The binder covers a patch of 7,8-dihydroneopterin aldolase from Chthoniobacterales bacterium where exposed strands meet loops and the edges of helices. This surface mixes small nonpolar side chains and accessible backbone with charged residues, many of them positive.

The target sequence is: MSHPAEIGDAIHIQDLELAGRVGVPDEERAKPQRLTLSITIWPSGGFRQLDDELGKTVNYAEVCREVKHFVSGRTDRLIETLAEEIAAELLRRFPIAQVRLELRKFVLPDAKHVAVRITRPPAKK

The starting design, a 90-residue minibinder, is: GSLTLEEYYEKIKAFGLDDYYDKVVEKAEAKGASEEEILFLLDFAMTPPGKPGAEISENELENNLQFLLFLIREHEDEDDLSGVLDTLRR

Folding the sequences together gives this model.
Amino acid sequence: MSHPAEIGDAIHIQDLELAGRVGVPDEERAKPQRLTLSITIWPSGGFRQLDDELGKTVNYAEVCREVKHFVSGRTDRLIETLAEEIAAELLRRFPIAQVRLELRKFVLPDAKHVAVRITRPPAKK
Amino acid sequence: GSLTLEEYYEKIKAFGLDDYYDKVVEKAEAKGASEEEILFLLDFAMTPPGKPGAEISENELENNLQFLLFLIREHEDEDDLSGVLDTLRR
């Protein structure tokens, strides 16, 4: 299967709250700041043959715990880098065909947030 | 130089964010926070991320207050505020 399951059955987590040490200035990275992460997961197997068994799907509670743990150990300069690394970690840890992330940062005085959005692996064509 | 609790309240109320002030103080007190610990939280709330000494905007203050409530919630199983404070100091 060479194409991602971009339009299949998906699990969505909206605005998971995170504490992250990110930013280009050293002073910004020295203390945690509020981030939010929205995650769409296309599981490798979809939903049709789960037999109501948690072990046959992606456990979204575990995804949230893994993201919180992963982010807490990082000090990336760019939220683009953090988003890339979160996607890679989720794809490595869970049976996910594709993941889409929206990572938000709340440091702009005149905008509600800045966000980066990625899909991994990328949707090609 | 920290301000008094009333001075922080007046500043936060001037932005219309006194409901958040009340929630932060109430939840910190429920965890047995001292006045000094509450003042530390409020000083954090009034500090723009990565710009110490700069004047805080309404958006930054609201987000900092929401973040404090999130951290307190993440540590709800702890008997005191030490986990929250350790997070903010690291």

The binder lays its fourth helix across the target's strands, with its fifth helix and loops reaching the surrounding surface. All structures and binding changes here are computational predictions, not observations. Each candidate mutates the running best, which is initially the starting design.

## Candidate 1

Is F67L bad news for binding? Yes, predicted binding is far worse. The binder's Phe67, in the fourth helix, rests against the target's Ala19, Pro32, Gln33 and Arg34. With leucine there, the binder cannot be placed reliably. The smaller side chain may leave this patch underfilled in the starting design.

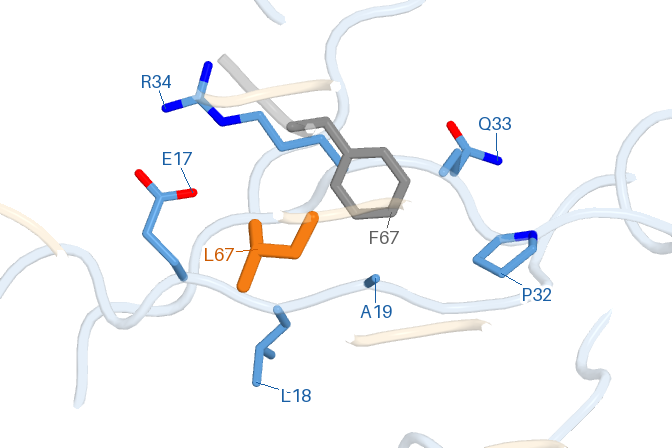
F67L beside target Ala19, Pro32, Gln33 and Arg34, with the old side chain gray, the new one orange and target residues blue. Only one of the repeated predictions is pictured each time, with dashes for its possible hydrogen bonds; a bond that most other predictions lack is treated as absent in the text.

## Candidate 2

Are E60P and N63W likely to hurt the interaction? Yes, the predicted loss is large. The binder's Glu60 only grazes the target, but its Asn63 hydrogen-bonds to target Arg34 and lies against Phe106. No dependable complex emerges afterward. Proline could disturb the fourth helix, and tryptophan could crowd a polar contact; either might be responsible.

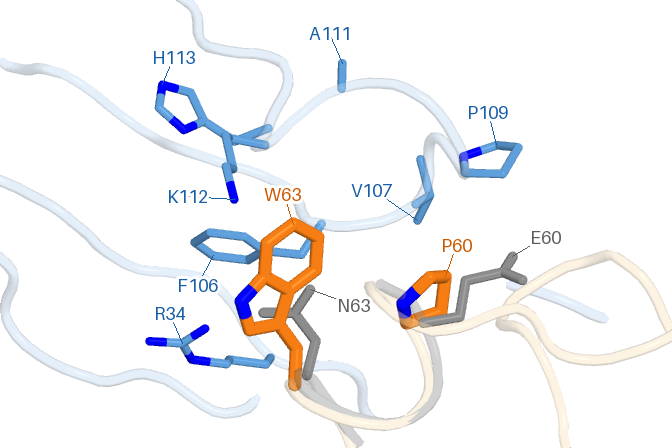
E60P and N63W near target Arg34, Phe106, Val107 and Pro109.

## Candidate 3

Following S57E, how does the binder compare with the running best? It is predicted to bind worse. Serine and glutamate at this binder loop position both touch the target's Pro109, so the contacts do not explain the drop. Glutamate adds a charge without finding a partner, which may be a cost.

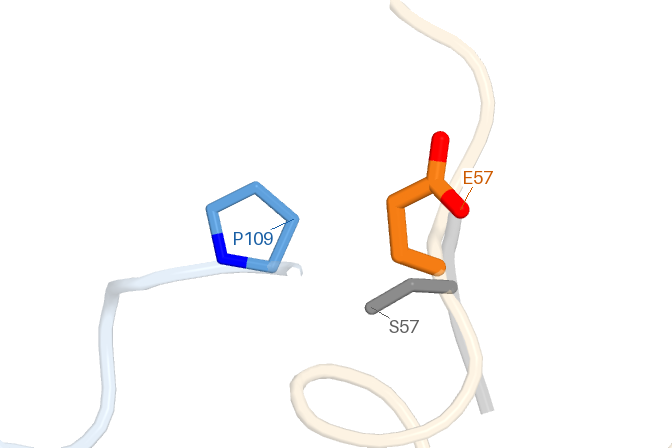
S57E beside target Pro109.

## Candidate 4

True or false: F67W with R90E would cost the binder some binding. True, and the predicted cost is large. Previously, binder Phe67 covers the patch around target Pro32, and the binder's last residue, Arg90, makes a backbone hydrogen bond with target Arg21. The new arrangement is uncertain. Tryptophan may be too bulky, though the simultaneous charge reversal prevents assigning blame.

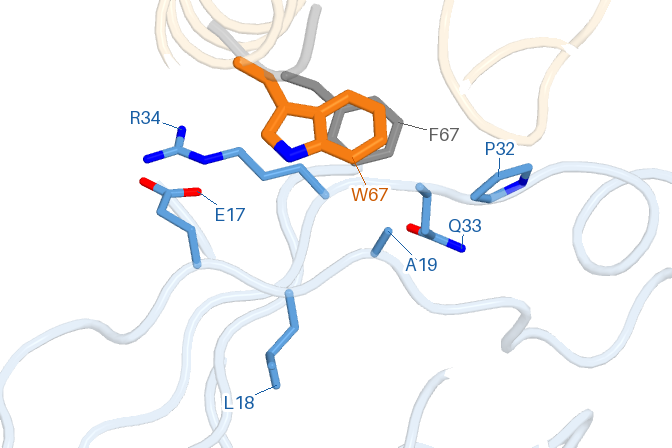
F67W beside target Ala19, Pro32, Gln33 and Arg34.

## Candidate 5

Does L71K spell trouble for binding? Yes, the prediction is far worse. Binder Leu71, in the fourth helix, just brushes target Ala19, yet lysine leaves the complex without a trustworthy geometry. So light a contact hardly explains the loss. Leucine may support the binder's own fold or occupy a space that suits a charge poorly.

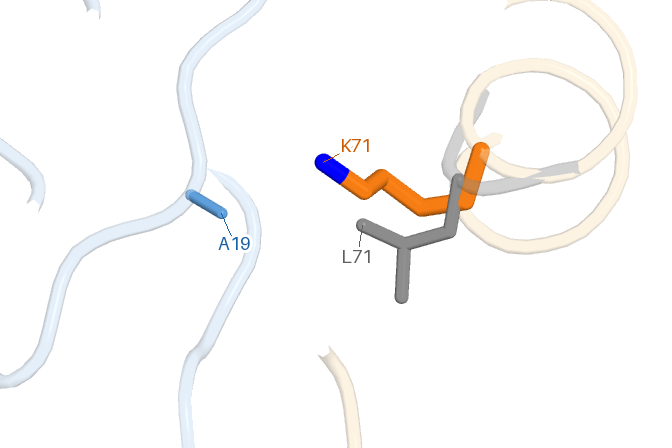
L71K near target Ala19.

## Candidate 6

Should N59D and T87E weaken the interaction? No, predicted binding stays about the same. Binder Asn59 hydrogen-bonds to the backbone of target Leu108 and Ala111. Aspartate cannot donate those bonds, but forms a salt bridge with target Lys112, a plausible even trade. In the binder's fifth helix, Glu87 keeps threonine's backbone hydrogen bond with target Arg21. Neither mutation is kept.

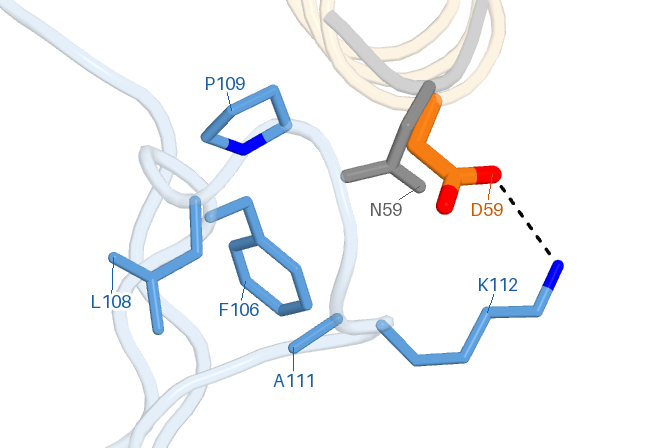
N59D near target Leu108, Ala111 and Lys112.

## Candidate 7

After F70L and R90K, how does the binder fare against the running best? Its predicted binding is far worse. Binder Phe70 lies over the target's strand at Glu17 and Leu18, while binder Arg90 bonds through backbone to target Arg21. The candidate has no reliable docking position. Losing the broad aromatic ring seems more disruptive than exchanging positive side chains, but neither mutation is tested alone.

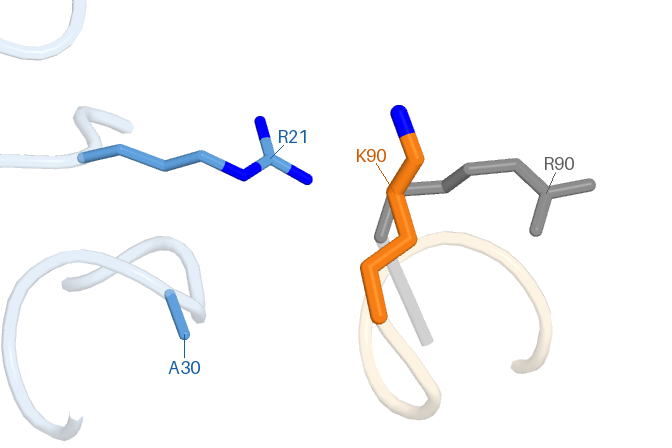
R90K near target Arg21 and Ala30.

## Candidate 8

True or false: E74K with R90L would sacrifice binding. True, predicted binding is worse. Binder Glu74, late in the fourth helix, forms a salt bridge with target Lys68, and binder Arg90 contacts target Arg21. The new contacts cannot be established with confidence. Placing lysine opposite lysine could turn attraction into repulsion, although the terminal leucine may also contribute.

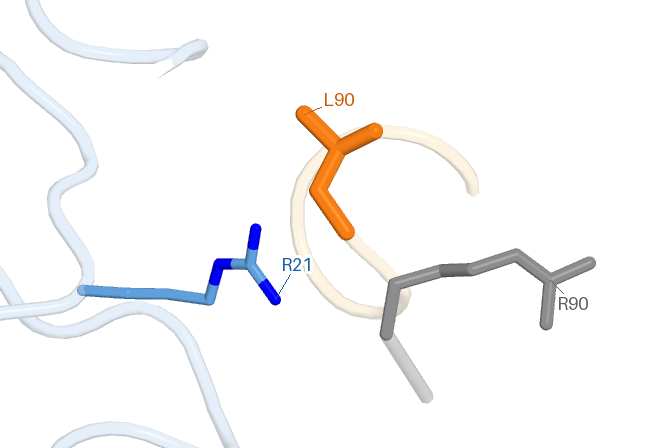
R90L near target Arg21.

## Candidate 9

Are G50W and R90E bad news for the binder? No, predicted binding is essentially unchanged. Binder Gly50, in a loop, skims target Glu27 and Glu28, whereas tryptophan rests against target Glu28 and Val107. Binder Glu90 replaces a backbone hydrogen bond with a salt bridge to target Arg21.

Meanwhile, binder Asn59 gives up its bonds to the backbone of target Leu108 and Ala111, and both it and binder Ser57 bond to that of target Pro109. Gains and losses may cancel, and neither mutation is kept. Tolerance of R90E here points suspicion toward Trp67 in candidate 4.

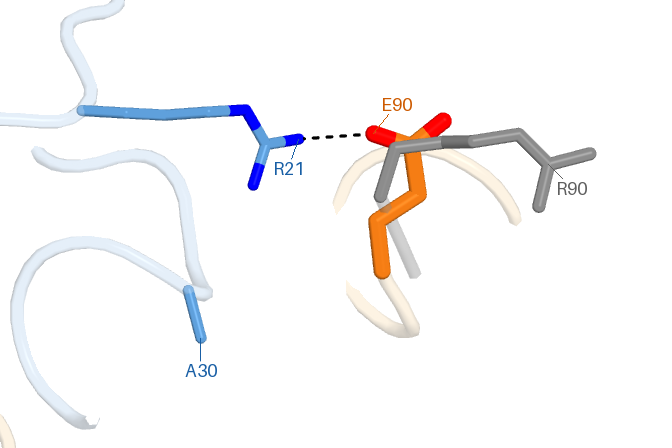
R90E near target Arg21 and Ala30.

## Candidate 10

Is the combination of F67Q and T87F likely to hurt? No, it is predicted to help. Binder Gln67 keeps phenylalanine's neighbors and adds hydrogen bonds to the backbone of target Pro32 and Gln33. Binder Phe87 retains the backbone bond with target Arg21 and now covers target Ala19 and Pro32, nonpolar surfaces suited to a ring.

Elsewhere, binder Phe44 settles against target Lys31 and Pro32, and binder Asn59 gains a bond to the backbone of target Phe106, while binder Arg73 loses its salt bridge to target Glu17. The credit cannot be divided between the mutations. Both enter the new running best.

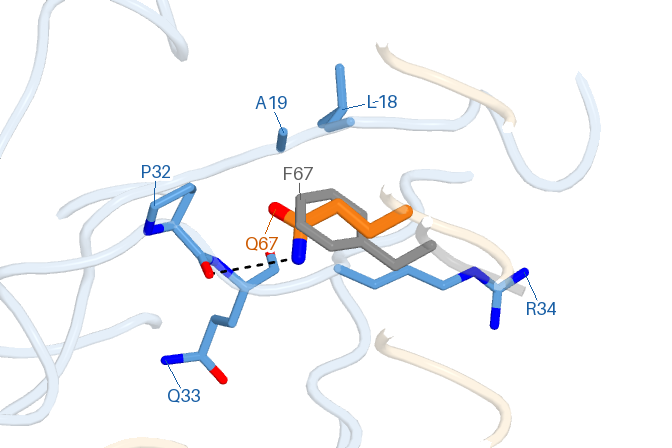
F67Q beside target Ala19, Pro32, Gln33 and Arg34.

## Candidate 11

With Q66R, how does the binder compare with the running best? It is predicted to bind better. Binder Gln66, in the fourth helix, hydrogen-bonds to target Arg34. Arginine still lies against that residue but loses the bond and brings like charges together, which would ordinarily look unfavorable. However, the salt bridge between binder Arg73 and target Glu17 returns, so the benefit may be indirect. Q66R is carried forward.

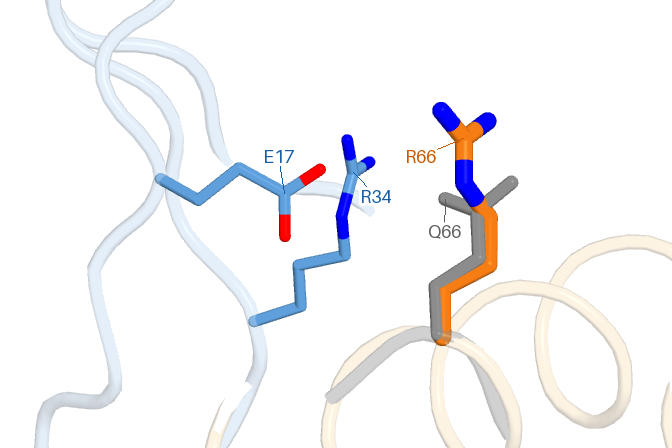
Q66R near target Glu17 and Arg34.

## Candidate 12

True or false: L71D with L88K would reduce binding. True, the predicted reduction is large. Binder Leu71 lightly touches target Ala19, and binder Leu88, in the fifth helix, makes a backbone hydrogen bond with target Arg21. No convincing bound arrangement remains. Both mutations replace nonpolar side chains with charges, possibly unsettling the helices that present the interface.

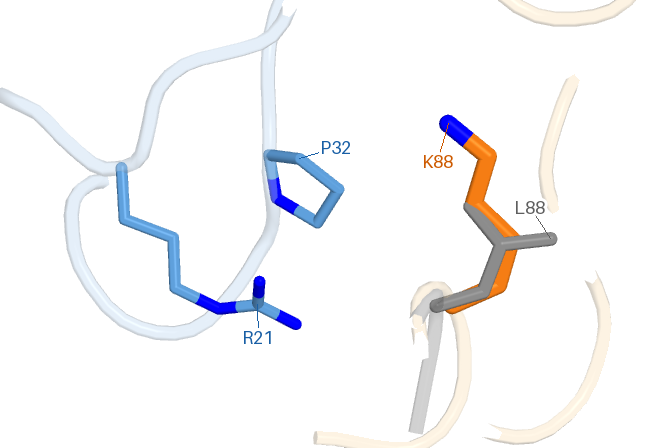
L88K laid onto the earlier design's pose, near target Arg21 and Pro32.

## Candidate 13

Do P52R and N59F bode ill for binding? Yes, the predicted result is far worse. Binder loop position 52 touches target Glu27 with either side chain, and arginine gains no salt bridge. Binder Phe59 leans on target Lys112 but cannot make asparagine's hydrogen bonds to the backbone of target Phe106, Leu108 and Ala111. Losing that polar anchor is the likelier cause, though it is not isolated. Binder Arg73 also loses its bridge to target Glu17, and small gains elsewhere apparently do not compensate.

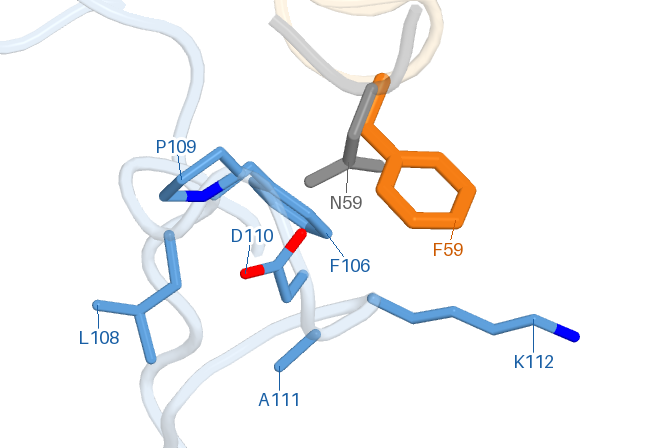
N59F near target Phe106, Leu108, Ala111 and Lys112.

## Candidate 14

Would E60S and E74V harm the interaction? Yes, severely, according to the prediction. Binder Glu60 skirts target Phe106, Val107 and Pro109, while binder Glu74 pairs with target Lys68. The candidate's placement is unreliable. Valine cannot preserve that salt bridge, and both replacements favor helices less than glutamate does, so either could matter.

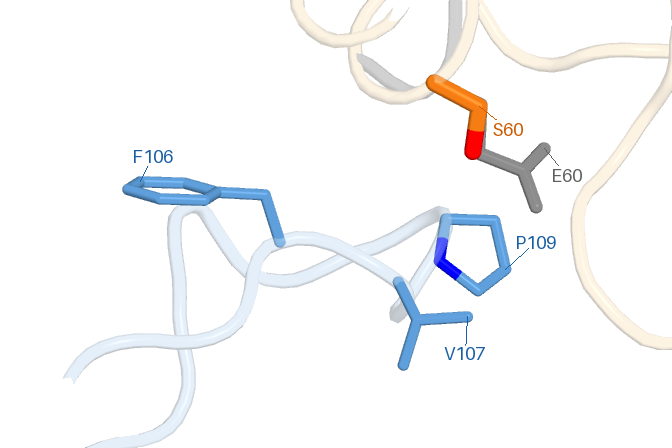
E60S laid onto the earlier design's pose, near target Phe106, Val107 and Pro109.

## Candidate 15

Following G50R and E60W, where does the binder stand against the running best? Predicted binding is far worse. Binder Gly50 makes only glancing contact near target Glu27, as does binder Glu60 near target Val107, and the mutated binder finds no clear position. These faint contacts explain little. Since position 50 accepts tryptophan in candidate 9, while every candidate altering Glu60 loses ground, position 60 is the stronger suspect.

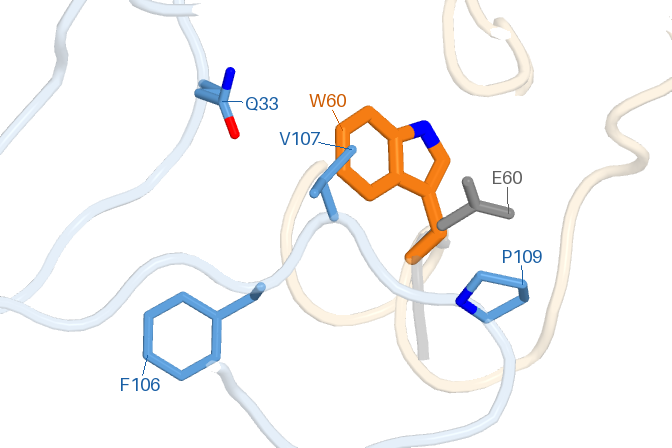
E60W laid onto the earlier design's pose, near target Gln33, Phe106, Val107 and Pro109.

## Candidate 16

True or false: L71Y with E74Q would give up binding. True, a great deal is predicted to go. Binder Leu71 sits at the edge of target Ala19, and binder Glu74 bridges to target Lys68. The resulting complex is too uncertain to read. Glutamine keeps glutamate's shape but removes its charge, while tyrosine demands more room than leucine; both are plausible costs.

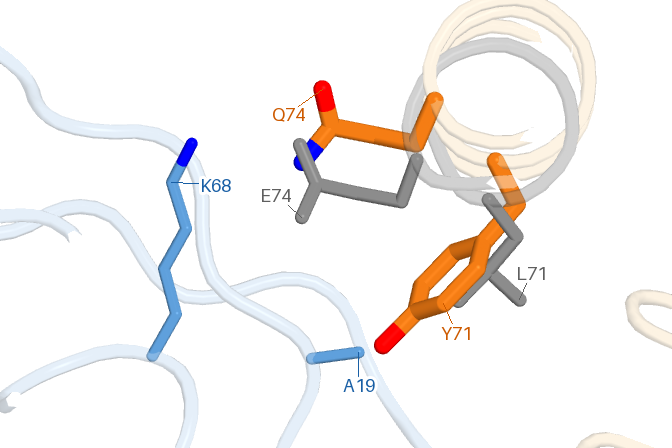
L71Y and E74Q near target Ala19 and Lys68.

## Candidate 17

Are F70G and E74D unwelcome news for binding? Yes, the predicted decline is large. Binder Phe70 spans target Glu17, Leu18, Ala19 and Lys68, whereas glycine holds no lasting contact. Binder Asp74 preserves the salt bridge to target Lys68, although binder Arg73 loses its own to target Glu17. The missing ring, together with glycine's tendency to loosen a helix, is the likelier explanation.

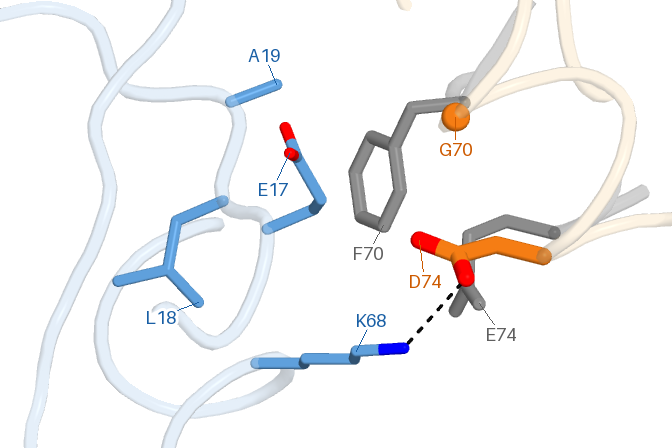
F70G and E74D near target Glu17, Leu18, Ala19 and Lys68.

## Candidate 18

Are Q67L and E78D likely to damage the interaction? No, they are predicted to improve it, and both are kept. Binder Leu67 loses glutamine's hydrogen bonds but still fits against target Ala19, Pro32, Gln33 and Arg34. Binder loop position 78 has no persistent target contact before or after. Binder Phe44 gains a backbone bond with target Lys31 and binder Pro49 reaches target Gln33, while binder Leu88 loses its bond with target Arg21.

Leucine at position 67 is predicted to be very costly in candidate 1, so context seems to matter. Binder Phe87 now shares the Ala19 and Pro32 surface, perhaps making a smaller neighbor suitable. Arg66 and Asp78 also distinguish the two binders, so this remains an inference.

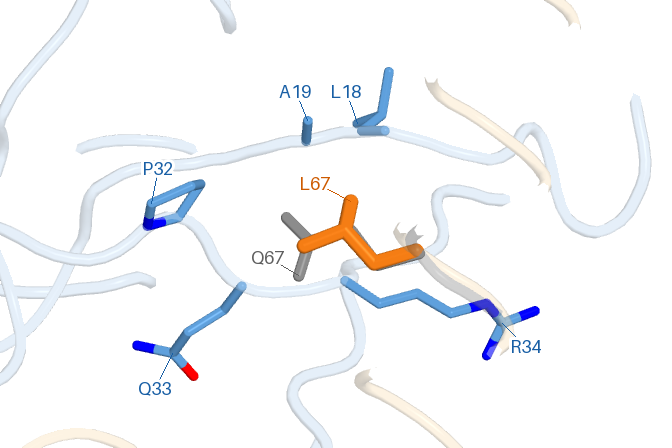
Q67L beside target Ala19, Pro32, Gln33 and Arg34.

## What the target wants

Candidate 18 is the overall best, differing from the start by Q66R, F67L, E78D and T87F. It has a confidently modelled interface and far better predicted binding than the starting design.

Its sequence is: GSLTLEEYYEKIKAFGLDDYYDKVVEKAEAKGASEEEILFLLDFAMTPPGKPGAEISENELENNLRLLLFLIREHEDDDDLSGVLDFLRR

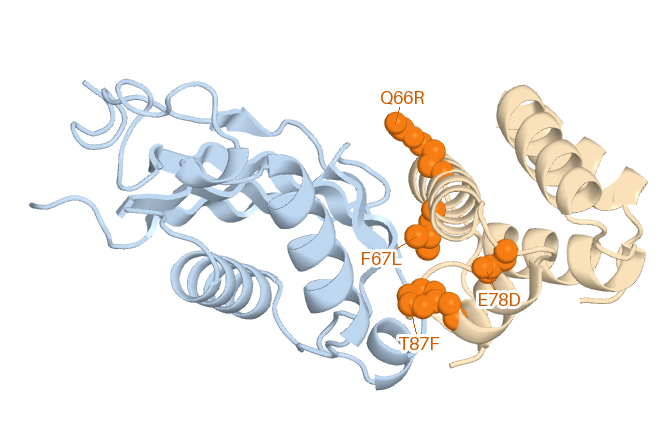
The whole final complex, with the target pale blue, the binder pale orange and side chains that differ from the start as orange spheres.

The predictions favor broad nonpolar coverage of the target around Ala19 and Pro32, supplied by binder Phe70, Leu67, Phe87 and Phe44. Positions 67 and 87 are best considered together: leucine or glutamine at 67 does well alongside Phe87, while leucine and tryptophan both appear in poor candidates with Thr87.

Around this center, they favor polar anchors: binder Asn59 for the backbone of the target's Phe106 to Ala111 loop, binder Asn63 for target Arg34, and an acid at binder position 74 for target Lys68. Binder Arg66 is preferred to glutamine despite the nearby positive charge, while positions 50 and 90 tolerate some variation.

The predictions discourage shrinking binder Phe70, putting aromatic rings at 59 or 63, removing the negative charge at 74, and placing glutamate at 57. They also favor leaving binder Leu71 and Glu60 alone, however slight their contacts. Most of these warnings come from paired mutations, with only S57E and L71K tested singly.